The target, a glycosyl hydrolase family 30 beta sandwich domain-containing protein from Bosea: MLTGNGYLNLRDGSRTEVAYQFAADYDDHRAGYLLFDTAAFDDSSFCHRLTLDCDDGTCVVVVVMNHSDKHLAVTGRVLAPPVEVA

The starting design, a 93-residue minibinder: SSELARRIRRLLESFESKDPALAKLLRSPIIRGIINFIIEEAEEEEESEDEKEKRSARKMYRLVAIEMYRNYKDESEALHKFLIELIKLLFNN

A model of the two together, with the target as the first chain:
Amino acid sequence: MLTGNGYLNLRDGSRTEVAYQFAADYDDHRAGYLLFDTAAFDDSSFCHRLTLDCDDGTCVVVVVMNHSDKHLAVTGRVLAPPVEVA
Amino acid sequence: SSELARRIRRLLESFESKDPALAKLLRSPIIRGIINFIIEEAEEEEESEDEKEKRSARKMYRLVAIEMYRNYKDESEALHKFLIELIKLLFNN
Repeated sequence: MLTGNGYLNLRDGSRTEVAYQFAADYDDHRAGYLLFDTAAFDDSSFCHRLTLDCDDGTCVVVVVMNHSDKHLAVTGRVLAPPVEVA
Repeated sequence: SSELARRIRRLLESFESKDPALAKLLRSPIIRGIINFIIEEAEEEEESEDEKEKRSARKMYRLVAIEMYRNYKDESEALHKFLIELIKLLFNN
């Protein structure tokens, strides 16, 4: 299981800090949970394609499969790290 | 693919027009968002010039469809039937 912290970029352009727990890590695909106070946000914030910026520099594209007040269940894939250009 | 994405949209429209229960479920941003994600990954597969990215997008929309089925097959008979046909479409393209 892969765990860590990161920032979820929501549909409205806002960011929120999350903890992640990925139960499966095969190839560049991930399945697991994002842990935070989801009740603070409207459901439309979680629709469609979202991005997770992990603290270790990994970027993961995710889609929300289901949720509670305390977590999102997500499926995702790791993107190649963006090349930083000044 | 753009052809695959069009076929997914037509399948969804067909099911949605026949079943008010499915239309009601599709008002959920979460459920509609999953379907839209699958469509976008299908478009990425067609539009990308990178074969690695094409394979990754194909694996992704197939995985997402399977996970959607696992999460939602017991929620609605209409959604269950739609997801079976969607999975057939995505794996037979």

The site centred on target strands carrying Val61, Val63, Val64, Met65 and Thr75. This largely nonpolar patch was bordered by Phe46, His48, Arg49 and Arg77, and by Asp27 and His29. The binder's third helix laid Ile30, Ile34 and Phe37 on the patch and offered Glu40 and Glu41 to the arginines, while its fourth helix made contacts from Ser56 to Tyr72.

All structures and effects on binding here were computed predictions, not measurements. Each candidate was made from, and compared with, the best design so far, called the template.

With I30L+F37Y in place, predicted binding fell. Binder Ile30 had touched target Phe46, Val64 and His67, whereas leucine kept only Val64, and the new tyrosine lost target Val61. Side-chain shape seemed to matter even in such conservative swaps, though neither could be blamed alone.

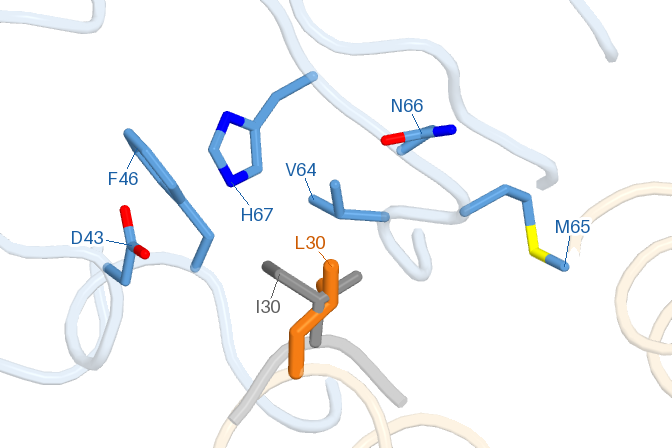
I30L is shown by target Phe46, Val64 and His67, with the old side chain gray, the new one orange and target residues blue. Here and below, any dashes link polar atoms that lie close in one sampled model; some don't hold up in repeat predictions, and the text doesn't count them.

The E67K+L90V mutant looked like an improvement in the prediction, and became the template. Binder Glu67 had rested on target Met65; lysine instead lay against Thr75 and hydrogen-bonded to it, as its long, amine-tipped chain allows. Binder Asn36 and Glu40 gained hydrogen bonds to target His48 and the Arg49 backbone, although Ser56 and Lys59 on the binder lost polar contacts. Binder position 90 had no steady contact, making the lysine the likelier, but unproven, contributor.

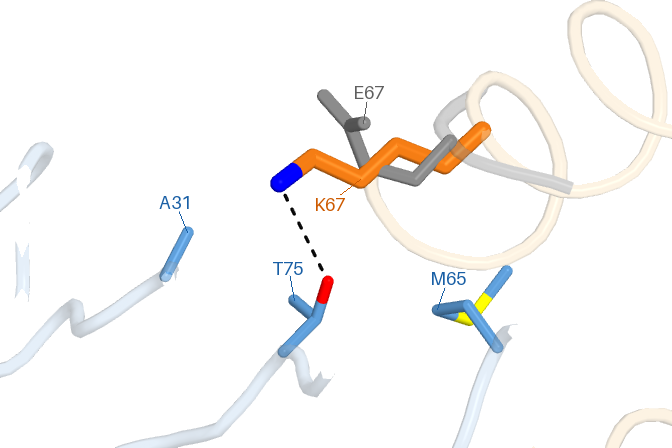
E67K is shown with target Ala31, Met65 and Thr75.

When A57S+M60Q was applied, modelled binding went down. The serine hydrogen-bonded to target Arg77 and the glutamine to the backbone of target Gly76, but methionine's packing on Thr75 was lost. Polar groups give up water to pair at an interface, so the new bonds may not have repaid their cost.

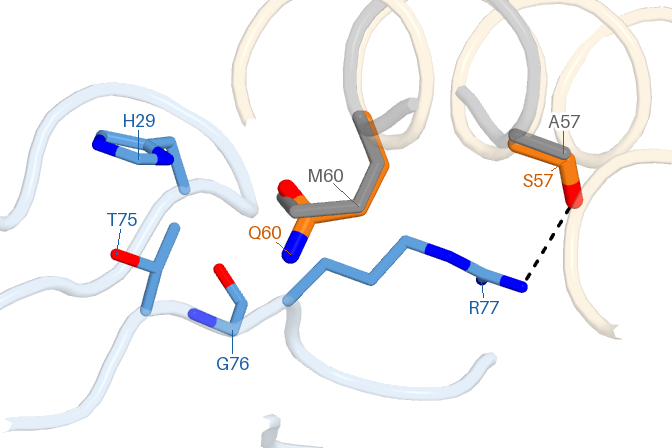
M60Q and A57S are shown with target Thr75, Gly76 and Arg77.

Within the binder, the E41D+Y72H change decreased predicted affinity. Aspartate kept the salt bridges to target Arg49 and Arg77, but histidine lost the tyrosine's hydrogen bond to the backbone of target Met65. The shorter ring probably could not reach, though the shorter acid may also have cost something.

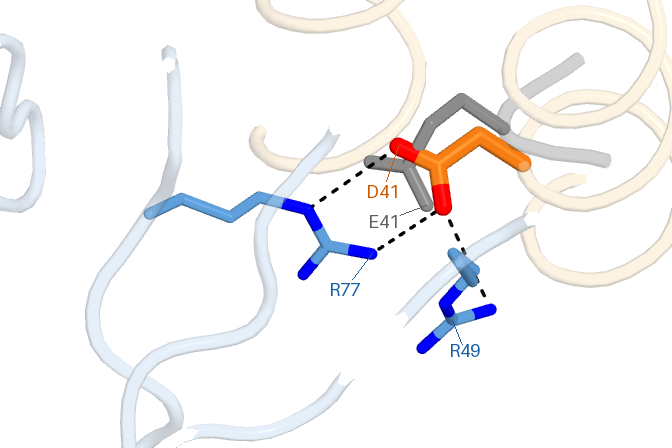
E41D is shown with target Arg49 and Arg77.

When P29M+M60T+Y72S went into the binder, computed affinity fell sharply. In the template, the proline had sat against target Asp43 and Ser44, the methionine had covered Thr75 through Arg77, and the tyrosine had bonded to Met65. The candidate could not be placed reliably, so its contacts offered no explanation.

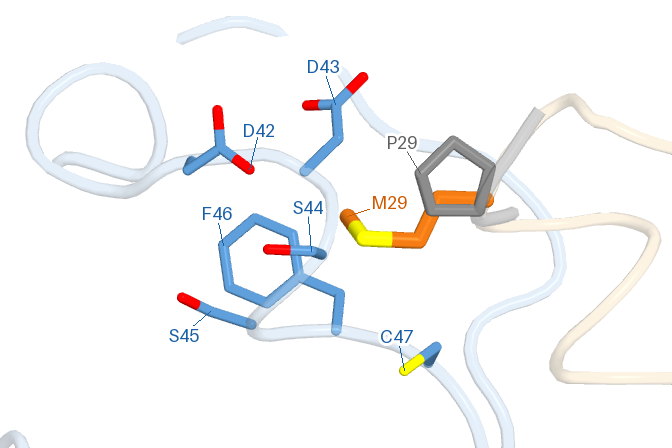
P29M is overlaid on the earlier design's pose, near target Asp43 and Ser44.

With E44I+V64A in place, predicted binding rose, and both mutations were carried forward. Isoleucine only grazed target Arg49 and Arg77, while alanine gave up valine's packing on target Val63 and Thr75. Elsewhere some contacts lapsed, but binder Ile30 regained target Phe46 and binder Glu40 recovered its salt bridge to Arg49. The helices may have settled differently; the local contacts did not explain the gain.

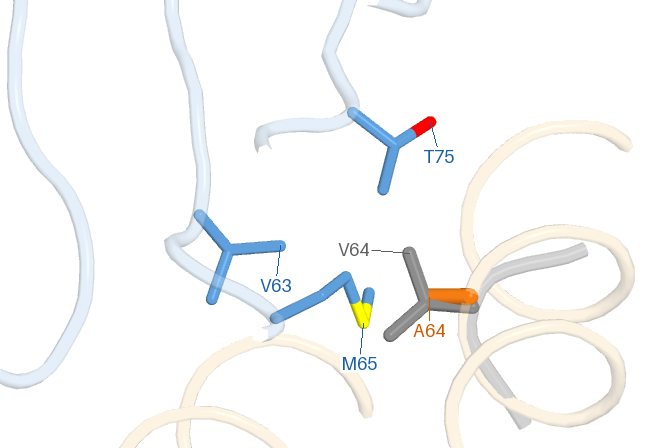
V64A is shown with target Val63, Met65 and Thr75.

Honestly, the M60A+N71E mutant looked like a wash in the prediction, and the template stayed. Alanine kept target Arg77 but lost His29, Thr75 and Gly76, while the glutamate gained a hydrogen bond to target Asn66. Either these effects cancelled or neither mattered much.

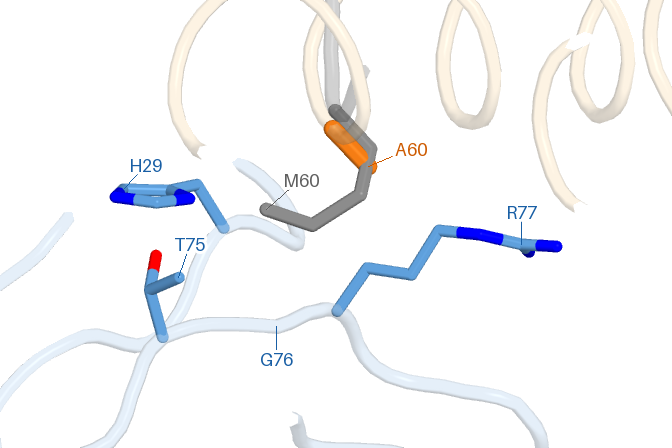
M60A is shown with target His29, Thr75, Gly76 and Arg77.

Once I30R+F37D+M60F was applied, modelled binding went far down. Arginine hydrogen-bonded to target Phe46 and His67, aspartate bonded to the Arg49 backbone, and phenylalanine reached Val63. However, binder Pro29 and Asn36 lost their packing. Putting charges in place of nonpolar side chains beside the target's valines plausibly outweighed the new contacts.

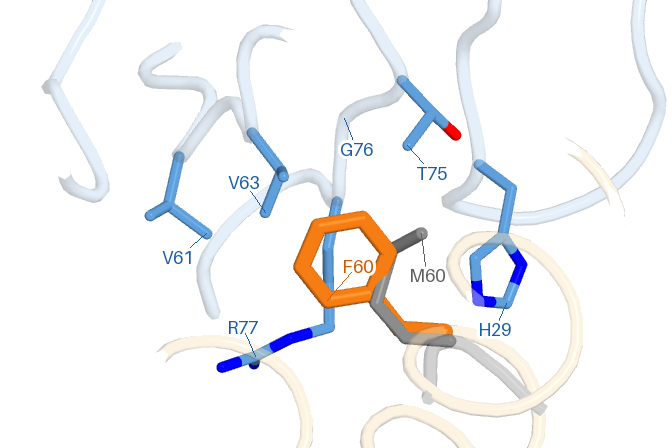
M60F is shown with target His29, Val63, Thr75 and Arg77.

The A64V+K67A change did not appreciably alter predicted affinity and was not kept. The restored valine touched target Val63, Met65 and Thr75, while trimming the lysine lost its Thr75 contact and kept Met65. These binder positions, about a helical turn apart, may have partly substituted for each other.

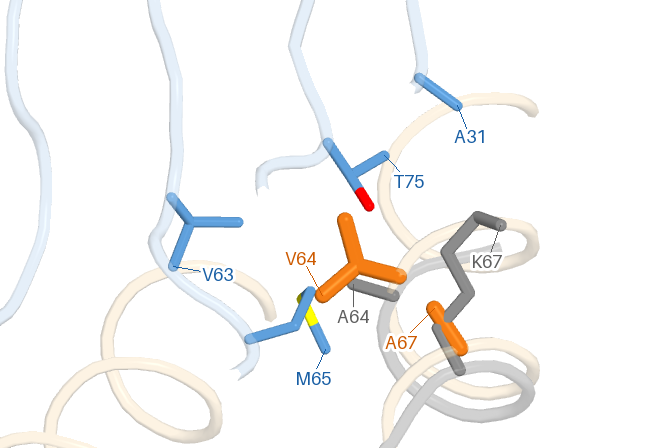
K67A and A64V are shown with target Val63, Met65 and Thr75.

When I30M+I44D+K67W was put into the binder, computed affinity dropped steeply. Methionine traded target Phe46 and His67 for Met65, and tryptophan lost Thr75. Binder Pro29 also left target Asp43 and Ser44, and binder Ile34 left Met65. The aspartate's new salt bridges to target Arg49 and Arg77 apparently could not offset the disturbed packing.

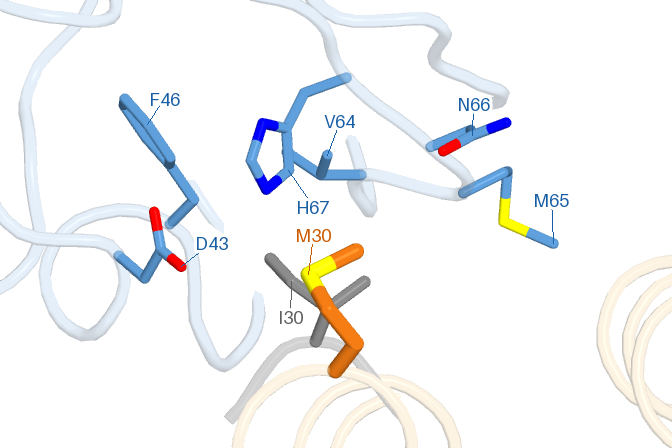
I30M is shown with target Phe46, Val64, Met65 and His67.

With I34L+E41M in place, predicted binding fell a long way, and no dependable complex emerged. Binder Ile34 had rested on target Val63 and Met65, and binder Glu41 had paired with Arg49 and Arg77. The altered branching, the missing charge or both could have been responsible.

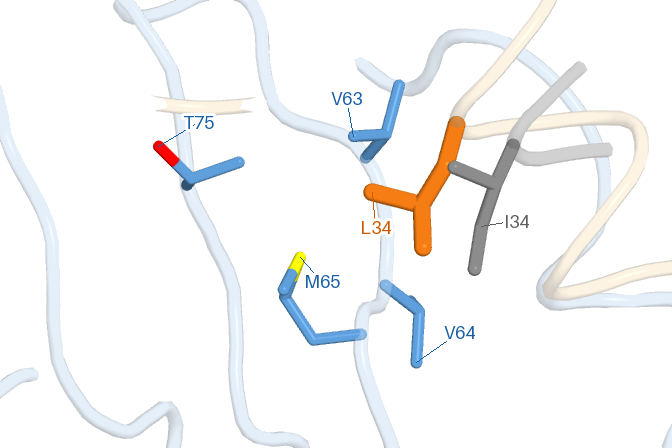
I34L is shown with target Val63, Val64 and Met65.

The I44T+K59G mutant looked like a step backward in the prediction. Binder position 44 remained marginal, but glycine lost the lysine's salt bridge to target Asp27 and most of its contact with His29. Glycine also tends to destabilize helices, which may have added to the loss.

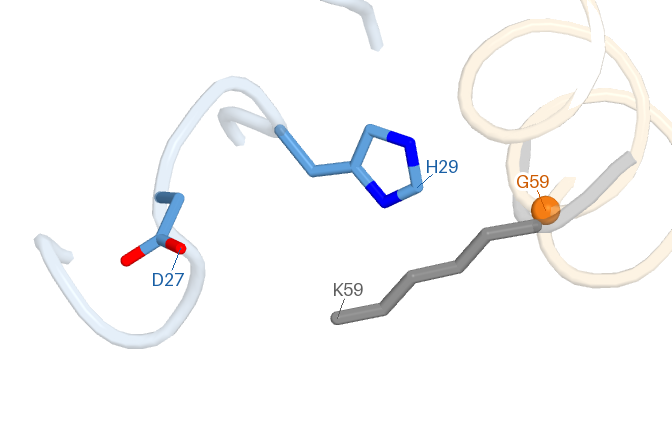
K59G is shown with target Asp27 and His29.

When M60A+F91M was applied, modelled binding stayed flat, leaving the template unchanged. Alanine again kept only target Arg77, and binder position 91 had no steady contact before or after. With no new contact to compensate this time, the broad packing of binder Met60 seemed dispensable.

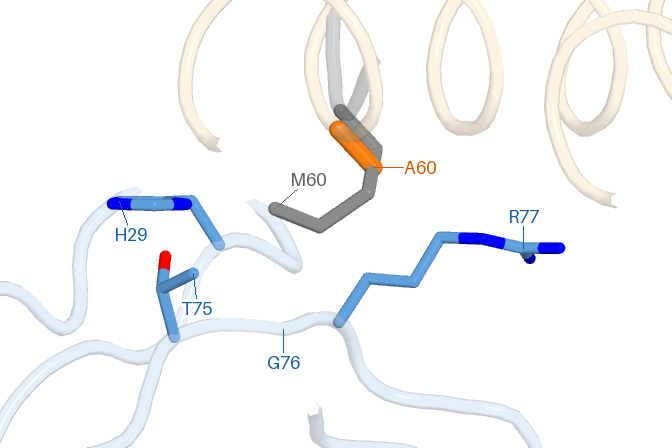
M60A is shown beside target His29 and Thr75 through Arg77.

Within the binder, the G33M+M60Q change greatly decreased predicted affinity, leaving its placement uncertain. Binder Gly33 had just brushed target His48 and Val63, so a methionine there may have lacked room. Glutamine at binder position 60 had already appeared in a weaker candidate and could have shared the blame.

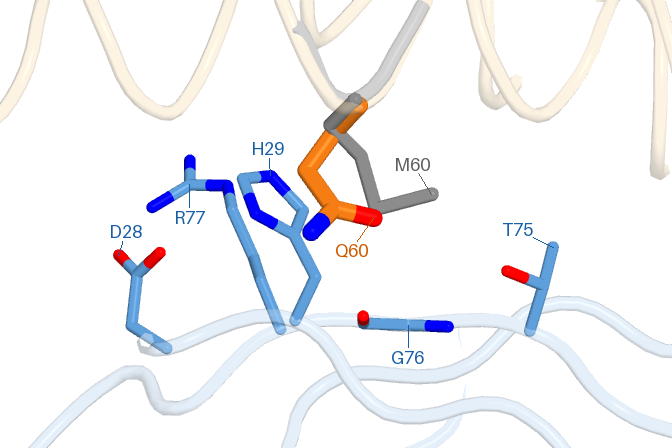
M60Q is overlaid on the earlier design's pose, near target His29, Thr75 and Arg77.

When I30F+G33V went in, computed affinity fell heavily. Phenylalanine kept the isoleucine's partners and added target Cys47, while valine pressed on Cys47, His48 and Val63. Yet binder Pro29 shifted from target Asp43 and Ser44 to Cys47, and binder Asn36 lost its packing on His48. The extra bulk probably displaced this end of the helix.

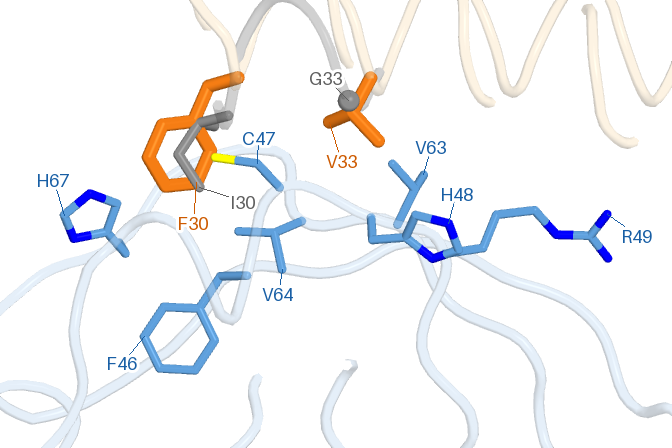
I30F and G33V are shown with target Phe46, Cys47, His48 and Val63.

With E41V+N71H in place, predicted binding fell sharply, and there was no trustworthy arrangement to inspect. Binder Asn71 had only skimmed target Met65 and Asn66, whereas valine could not replace the glutamate's salt bridges to Arg49 and Arg77. Losing that acid was the likelier cause, though it was not tested alone.

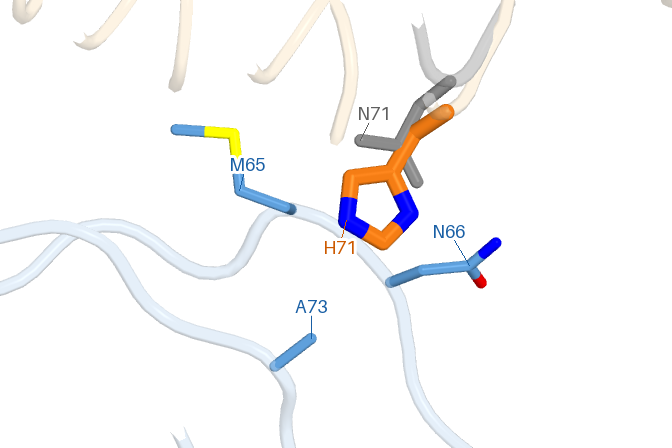
N71H is shown with target Met65, Asn66 and Ala73.

The K59R+Y61A+F91M mutant looked like a predicted improvement and became the template. Arginine kept the salt bridge to target Asp27 but gave up lysine's packing on His29. Its guanidinium group may have suited the carboxylate better. Binder positions 61 and 91 made no lasting target contact, so the source of the gain remained unclear.

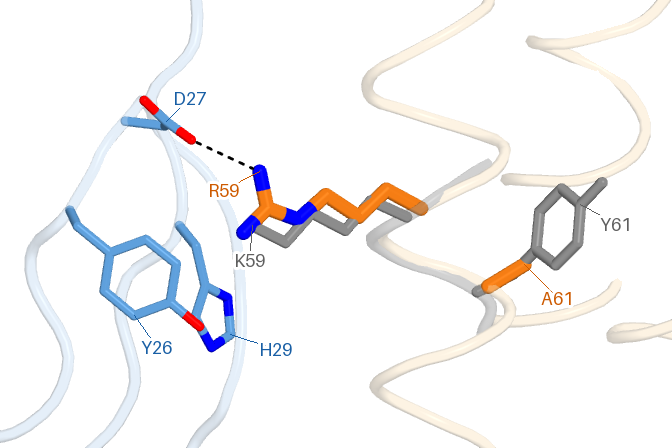
K59R and Y61A are shown with target Tyr26, Asp27 and His29.

When I30V+F37I was applied, modelled binding went far down, and the binder found no convincing position. Both mutations shrank nonpolar side chains, one formerly against target Phe46, Val64 and His67, the other against Arg49 and Val63. Being hydrophobic was apparently not enough without matching size and shape.

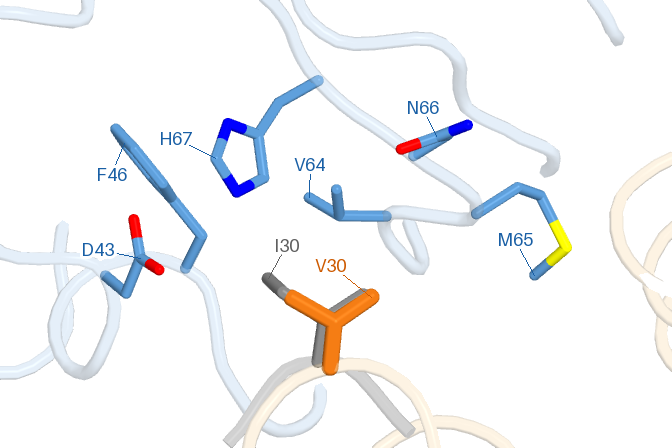
I30V is shown with target Phe46, Val64 and His67.

The best design carried E44I+K59R+Y61A+V64A+E67K+L90V+F91M and was predicted to be far better than the start, with a confidently modelled interface: SSELARRIRRLLESFESKDPALAKLLRSPIIRGIINFIIEEAEIEEESEDEKEKRSARRMARLAAIKMYRNYKDESEALHKFLIELIKLVMNN

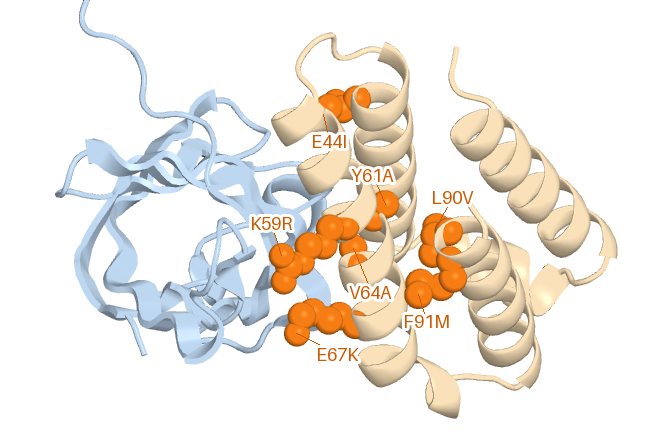
The whole final complex is shown with the target pale blue, the binder pale orange and side chains that differ from the start as orange spheres.

For this target, the predictions favored a closely fitted nonpolar face on the binder's third helix: Ile30 against target Phe46, Val64 and His67, Ile34 against Val63 and Met65, and Phe37 against Arg49 and Val63. Around that face, they favored keeping binder Pro29 on target Asp43 and Ser44, a tiny Gly33, Asn36 on target His48, and the acids Glu40 and Glu41 facing the target's arginines. On the fourth helix, they favored a positive residue at 59 for target Asp27, Lys67 by target Thr75 alongside a small Ala64, and Tyr72 reaching the backbone of target Met65. Binder position 60 accepted methionine or alanine.

Because mutations came in groups, these assignments remained inferences. The predictions disfavored candidates that reshaped or charged the nonpolar face, added bulk at binder position 33, removed the acid at 41, put a polar residue at 60 or shortened Tyr72, even when new contacts appeared in exchange.